The target is a PAS domain-containing protein from Kiloniella.

Target sequence: MIANLKKLHSYWSQKKKHRPFPSREDLDPVDFHYALGDVSLIDVDQPDNADNPIYKIRLLGSNIQERIGSSFTNRNLEEFPEVGSLRKMLVAYREVLKTKEPLAYTSFFETDEKKQPFICCIWPLSTDGEKINMLLCCREHIIDHSLLPDQSSQFCTSKTWPYSEWSSSPLFSALTQE

Starting minibinder sequence: MDLSKFTLEELLELLKNPPKGLSFDEKGELYYEVLKMAVKKAKNMGYSKKEIAELAKEFRKEVSKMVWGD

Backbone model:
Amino acid sequence: MIANLKKLHSYWSQKKKHRPFPSREDLDPVDFHYALGDVSLIDVDQPDNADNPIYKIRLLGSNIQERIGSSFTNRNLEEFPEVGSLRKMLVAYREVLKTKEPLAYTSFFETDEKKQPFICCIWPLSTDGEKINMLLCCREHIIDHSLLPDQSSQFCTSKTWPYSEWSSSPLFSALTQE
Amino acid sequence: MDLSKFTLEELLELLKNPPKGLSFDEKGELYYEVLKMAVKKAKNMGYSKKEIAELAKEFRKEVSKMVWGD
């Protein structure tokens, strides 16, 4: 079940209205309080139109903090290229800056004993209406692994999808059926 | 913490001076519960729909300051 991601996408879409992006000020965290433990807010500085964007964690939900284990706050996340889970996240961030639309990607939280699959969505925000300066991110863990396709083909790749394509996919349909 | 025992004024003060050491999401949950209780109390005190909307705006302004930071 991915109800939180679906609700948050609808919220983001409602708040942007006819603009390409909502601003941070258009969003009120009380309105998505149910998801805050799995939300992160990323500051994005694009000094030369995304040639070398700087990503810094502004806010981090406690469920995500638990997984990362250490803080990357106020550090340029691109300075840590070989942290595997961070690398996949940074690939998705760059894709959002390029396409300027919400994205979904699939991944795992790995421990020594098992993998915990999740879907992460990323929504761009802009203060000036043109340049993305923040990313709102949210994860939702997949509890019932029987709803997943073969892990080796689609779920385990470094693949990203525009949210509009992902929301039309067989995976989305399977995870939103009750 | 039993928010039903707080006055509207005390609820607003709680948003302005929340307990120390709360995580981002703990603040968000607290603020949701405070806002919900404030609306409930205002209704019981006979506030109009318009007055409740203005009260909620004031509370949401404080939430935005505290959660998004400066």

All structures here are computed, and effects on binding are judged from those predictions rather than measured.

## Candidate 1

Problem: What happens when the starting binder receives D25N, Y31T and D70Y?

Solution: Predicted affinity decreases sharply, and no reliable complex emerges. Binder D25, in helix 2, originally rests against target L36 and G37 and hydrogen-bonds to target S62, while binder Y31 and D70 only graze the surface. Asparagine may disturb that bonding, but the mutations cannot be judged separately. The starting binder remains the working design.

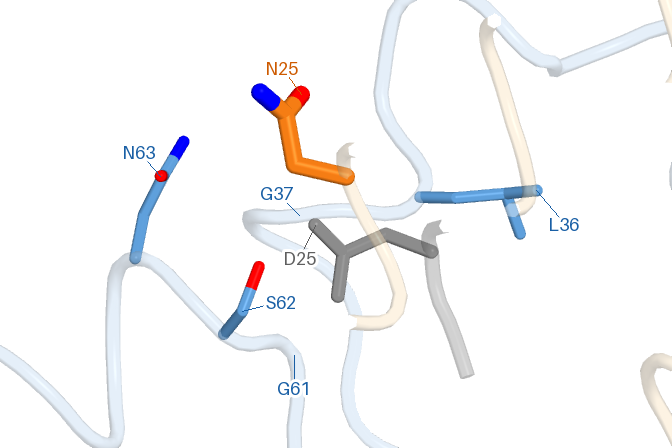
D25N is shown near target L36, G37 and S62, with the old side chain gray, the new one orange and target residues blue. The close-ups each come from a single predicted structure, whose polar contacts are dashed; the text follows the consensus of the predictions, so the two can differ.

## Candidate 2

Problem: How does F24L, in binder helix 2, affect the interface?

Solution: Predicted binding is essentially unchanged. Binder F24 sits on a hydrophobic patch formed by target L36, V39 and L59. The smaller leucine gives up V39 but gains a backbone hydrogen bond to target S62, suggesting that an aromatic ring is dispensable here. The mutation is not kept.

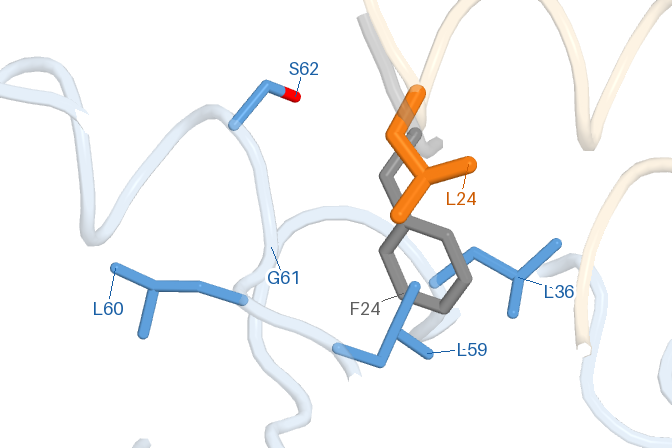
F24L appears beside target L36, L59 and S62, with the old binder laid onto the new pose.

## Candidate 3

Problem: What does W68F do in binder helix 3?

Solution: Predicted affinity holds about steady. Binder W68 nestles among target R24, L27, P29, F32, L41 and L59, and hydrogen-bonds to the target's L27 backbone and R58. Phenylalanine loses those bonds and the L59 contact but retains the other packing, so aromatic bulk probably matters most. W68 stays.

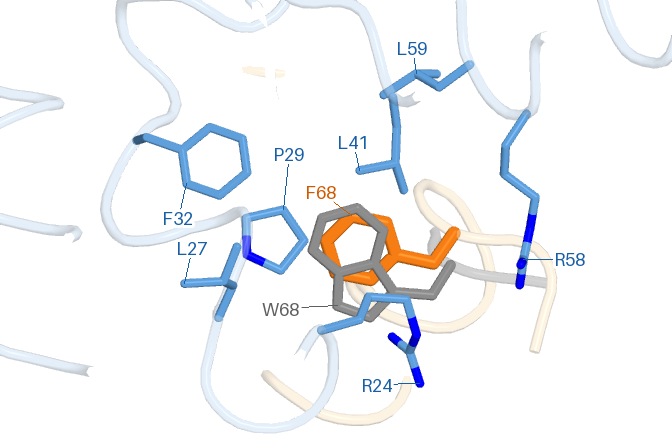
W68F is shown among target R24, L27, P29, F32, L41 and L59.

## Candidate 4

Problem: How does the binder fare with E29Y, L35M and G69F together?

Solution: It is predicted to bind about as well as before. Binder E29 hydrogen-bonds to target H33, whereas tyrosine there only brushes target L36. Binder M35, like the leucine it replaces, scarcely reaches target V30. In the binder's tail, F69 adds packing against target R24 and R58, while binder W68 loses its backbone bond to R58. Gains and losses may cancel, and nothing is kept.

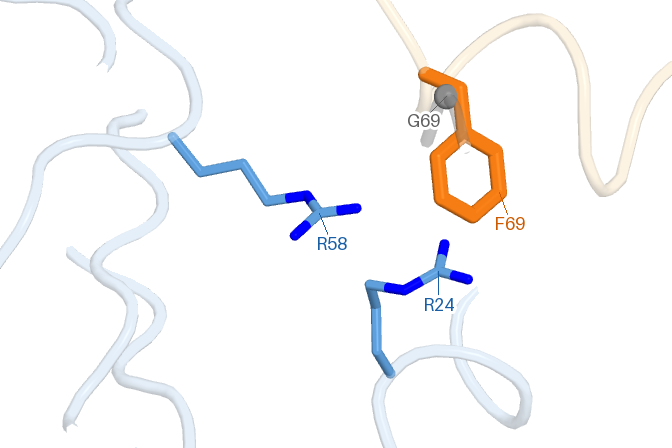
G69F is shown with target R24 and R58.

## Candidate 5

Problem: What follows from E29Q, Y32F and L35F, all in binder helix 2?

Solution: The combination is expected to reduce affinity, and the binder's placement becomes uncertain. Originally, binder E29 bonds to target H33, binder Y32 lies against target V30 and H33, and binder L35 is peripheral. The mutations remove a charge and a hydroxyl and add bulk, but which matters is unresolved. The working design stands.

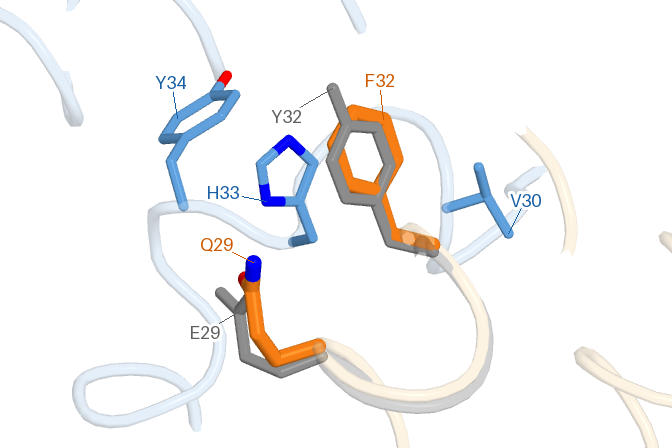
Y32F and E29Q are shown near target V30, H33 and Y34.

## Candidate 6

Problem: What is the effect of E29A alone on the binder?

Solution: Little change in affinity is predicted. Alanine cannot reproduce glutamate's hydrogen bond to target H33 and makes no lasting contact, while binder F24 and D25 rearrange around target G37 and S62. The H33 bond therefore appears expendable. The candidate is set aside.

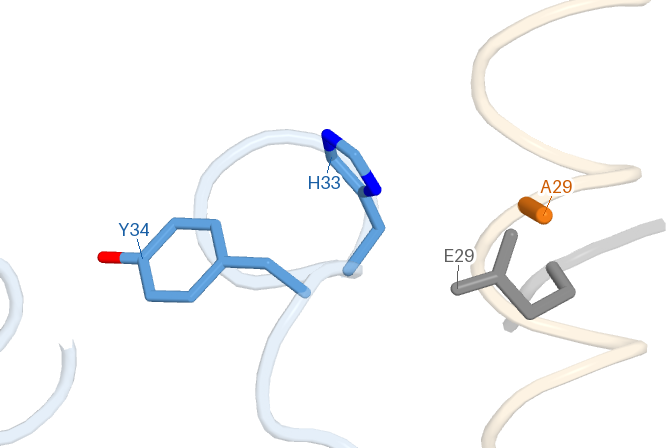
E29A is shown beside target H33 and Y34.

## Candidate 7

Problem: How does R60E, in binder helix 3, change the prediction?

Solution: This mutation is predicted to weaken binding greatly, leaving no dependable docked structure. Binder R60 forms salt bridges with target D28 and D31. Glutamate puts a negative charge where that acidic pair faces a positive one, probably turning attraction into repulsion. R60 is retained.

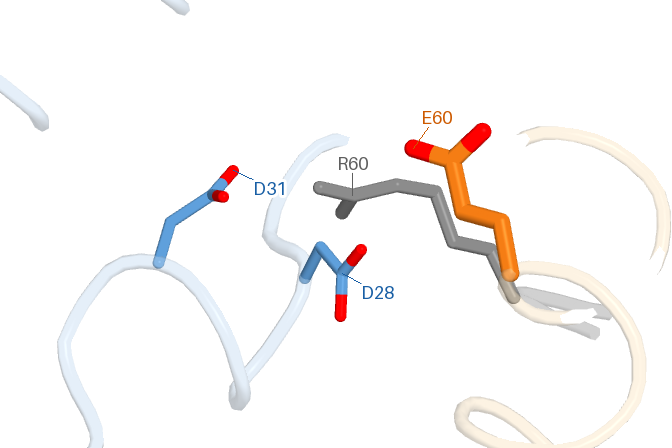
R60E is shown with target D28 and D31.

## Candidate 8

Problem: What happens when binder position 24 receives F24M?

Solution: Predicted affinity increases. Methionine keeps the contact with target L36, trades target V39 and L59 for G61 and S62, and hydrogen-bonds to S62 through its backbone. Binder D25 exchanges some contacts for hydrogen bonds to target N63 and the G37 backbone, though it also approaches the like-charged target D38. A flexible side chain may let this end of helix 2 settle more comfortably. F24M enters the working design.

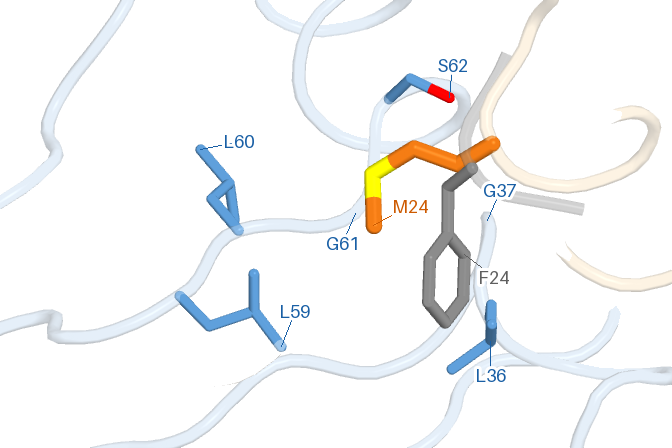
F24M appears near target L36, L59, G61 and S62, with the old binder laid onto the new pose.

## Candidate 9

Problem: What does S23A do in the binder loop just before helix 2?

Solution: The candidate is predicted to bind worse. Serine and alanine alike only skim target S62, so direct contacts do not explain this. Nearby, binder M24 loses target G61 and binder D25 loses its bond to the target's G37 backbone, hinting at an indirect effect. The working design keeps S23.

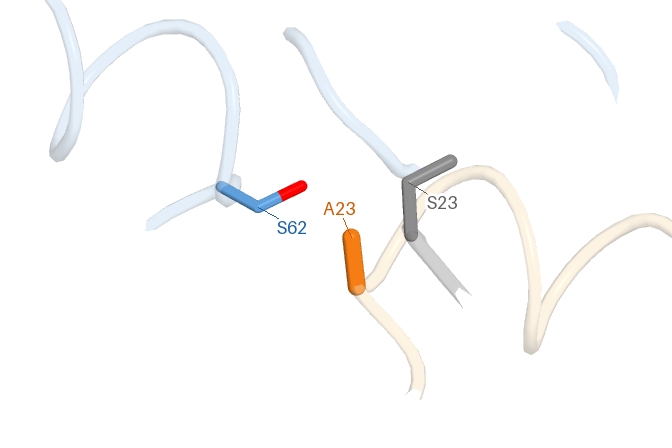
S23A is shown beside target S62.

## Candidate 10

Problem: How does the working design respond to S23A, E29K and V63G together?

Solution: The combination is predicted to strengthen binding greatly. The mutated residues themselves offer little explanation: binder A23 still skims target S62, K29 loses glutamate's faint contact with target H33, and G63, in helix 3, loses valine's packing on target V30.

Binder M24, however, moves from target G61 and S62 onto the hydrophobic V39, L59 and L60, which suggests closer seating. No single mutation can take the credit, and S23A alone lowers predicted affinity, so context evidently matters. All three join F24M in the working design.

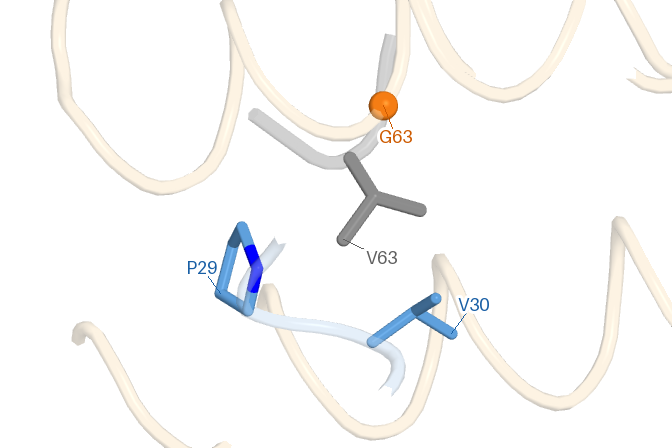
V63G is shown near target P29 and V30.

## Candidate 11

Problem: What comes of lengthening the binder's acidic side chain with D25E?

Solution: Predicted binding stays much the same. Like aspartate, glutamate lies against target L36, G37 and S62 and hydrogen-bonds to the S62 side chain and backbone. Binder W68 loses its bond to the target's L27 backbone without evident cost. Either acid seems to fit, and D25 remains.

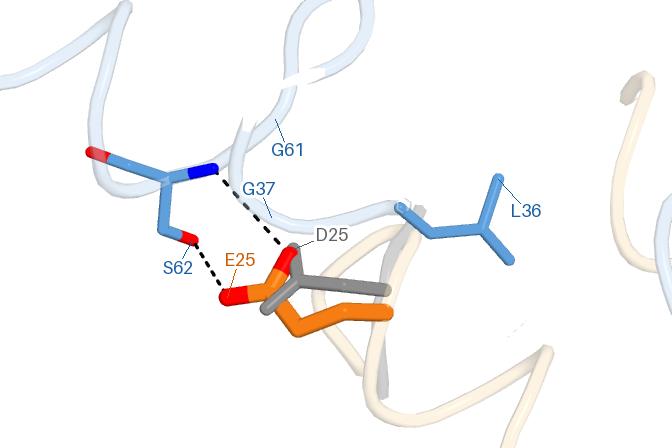
D25E is shown with target L36, G37 and S62.

## Candidate 12

Problem: How does the binder fare with R60H?

Solution: Predicted affinity decreases. Arginine's salt bridges to target D28 and D31 give way to a hydrogen bond with D28. Histidine is shorter and mostly uncharged at neutral pH, so it probably complements the acidic pair less well. The working design keeps R60.

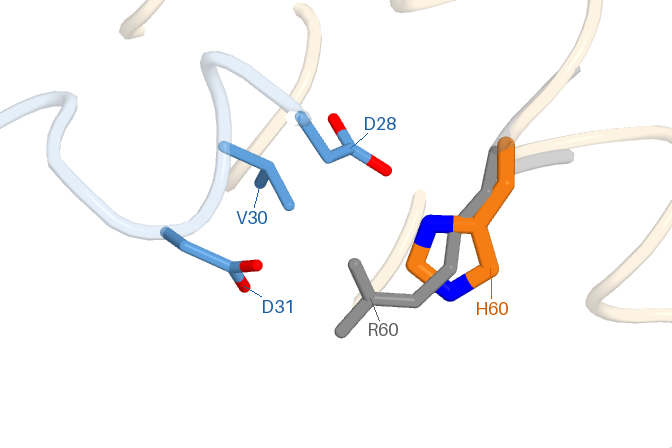
R60H is shown near target D28, V30 and D31.

## Candidate 13

Problem: What is the effect of M24Y on the binder?

Solution: Affinity is expected to be roughly unchanged. Tyrosine preserves methionine's packing on target L36, L59 and L60, trades packing on V39 for G61, and hydrogen-bonds to the target backbone at L36 and V39. The site seems to accommodate a ring whose hydroxyl finds partners, though without a net gain. M24 stays.

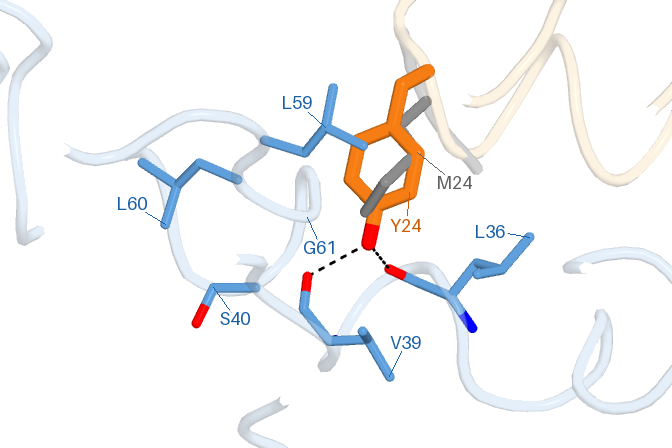
M24Y is shown among target L36, V39, L59, L60 and G61.

## Candidate 14

Problem: What follows from M24E, G28E and L35A in binder helix 2?

Solution: Together they are expected to reduce affinity severely, and no trustworthy complex is obtained. In the working design, binder M24 covers the hydrophobic patch, G28 sits near target H33 and L36, and L35 leans on target V30. Burying a charge, crowding the helix and removing packing are all plausible causes. None of the mutations is adopted.

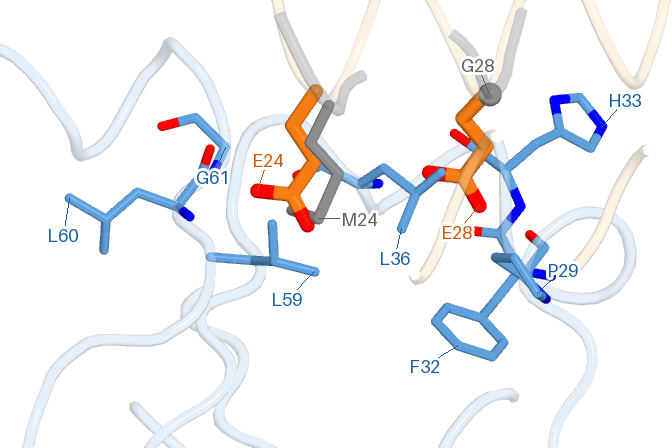
M24E and G28E appear near target H33, L36, L59 and L60, with the variant laid onto the earlier design's pose.

## Candidate 15

Problem: How do R60E, S64T and V67L in binder helix 3 affect the complex?

Solution: The candidate is predicted to bind far worse, and its pose shifts. Binder E60 loses arginine's salt bridges, T64 loses serine's light contact with target L27, D28 and P29, and L67 still meets P29 as valine does. Binder Y31 also loses its hydrogen bond to target D28. Given candidate 7, charge reversal is the likeliest cause, though the other mutations may contribute. The working design is unchanged.

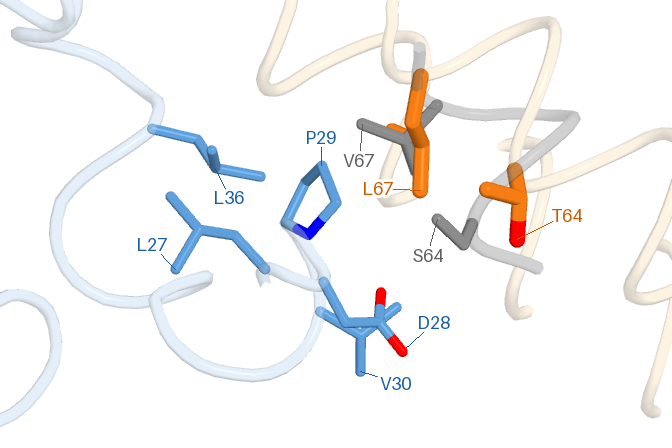
V67L and S64T are shown near target L27, D28, P29 and V30.

## Candidate 16

Problem: What happens when the binder receives M24I, Y31I and D70Y?

Solution: A large drop in affinity is predicted. Binder I24 retains target L36 and L59 but misses V39 and L60. Binder Y31 hydrogen-bonds to target D28 and covers D28, P29 and V30, whereas isoleucine reaches only V30. In the binder's tail, Y70 replaces aspartate's salt bridge to target R24 with a hydrogen bond and packing on R24 and R58. Any of these changes may contribute, and none is kept.

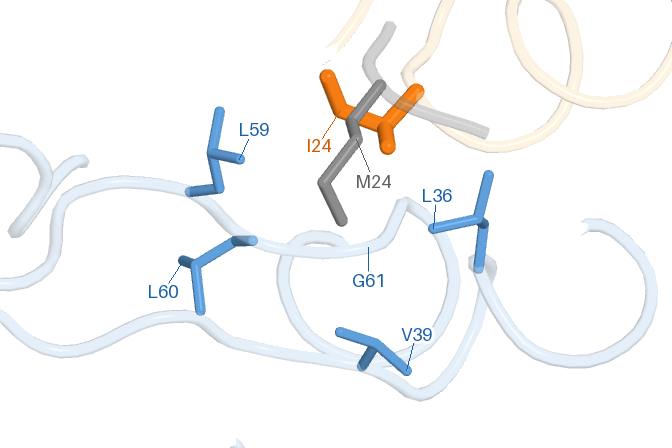
M24I is shown with target L36, V39, L59 and L60.

## What the predictions favor

The best design overall is candidate 10, carrying S23A, F24M, E29K and V63G. Its modelled interface is confident, and it is predicted to bind far better than the starting binder.

Final sequence: MDLSKFTLEELLELLKNPPKGLAMDEKGKLYYEVLKMAVKKAKNMGYSKKEIAELAKEFRKEGSKMVWGD

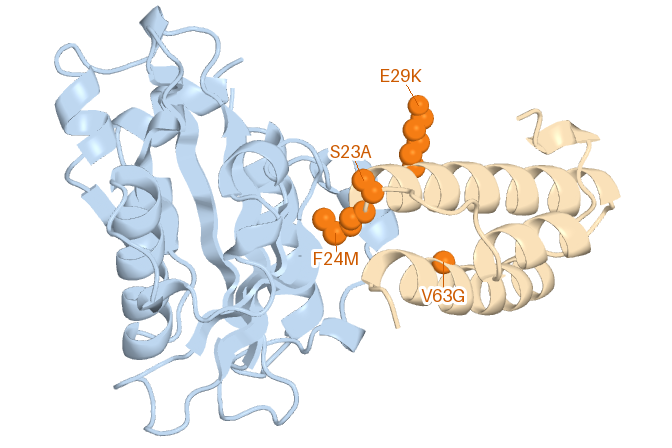
The final complex shows the target in pale blue and the binder in pale orange, with side chains that differ from the start as orange spheres.

The predictions favor arginine at binder position 60, facing target D28 and D31. Position 24 suits a largely hydrophobic side chain against target L36, V39, L59 and L60, with methionine preferred over phenylalanine and tyrosine comparable to methionine in the final background. Position 25 accepts either acid beside target S62, and position 68 takes tryptophan or, in the starting background, phenylalanine in the pocket around target L27, F32 and L41.

Binder Y31, Y32, L35 and V67 cover the target's D28 to H33 stretch, and binder D70 pairs with target R24, although none is tested alone. The side-chain contacts of binder E29 and V63 appear dispensable.

The predictions argue most clearly against losing the positive charge at binder position 60, especially by reversing it, and against S23A without its accompanying mutations. An acid at position 24 and replacements of Y31 or D70 also warrant caution, though that evidence comes only from combined mutations.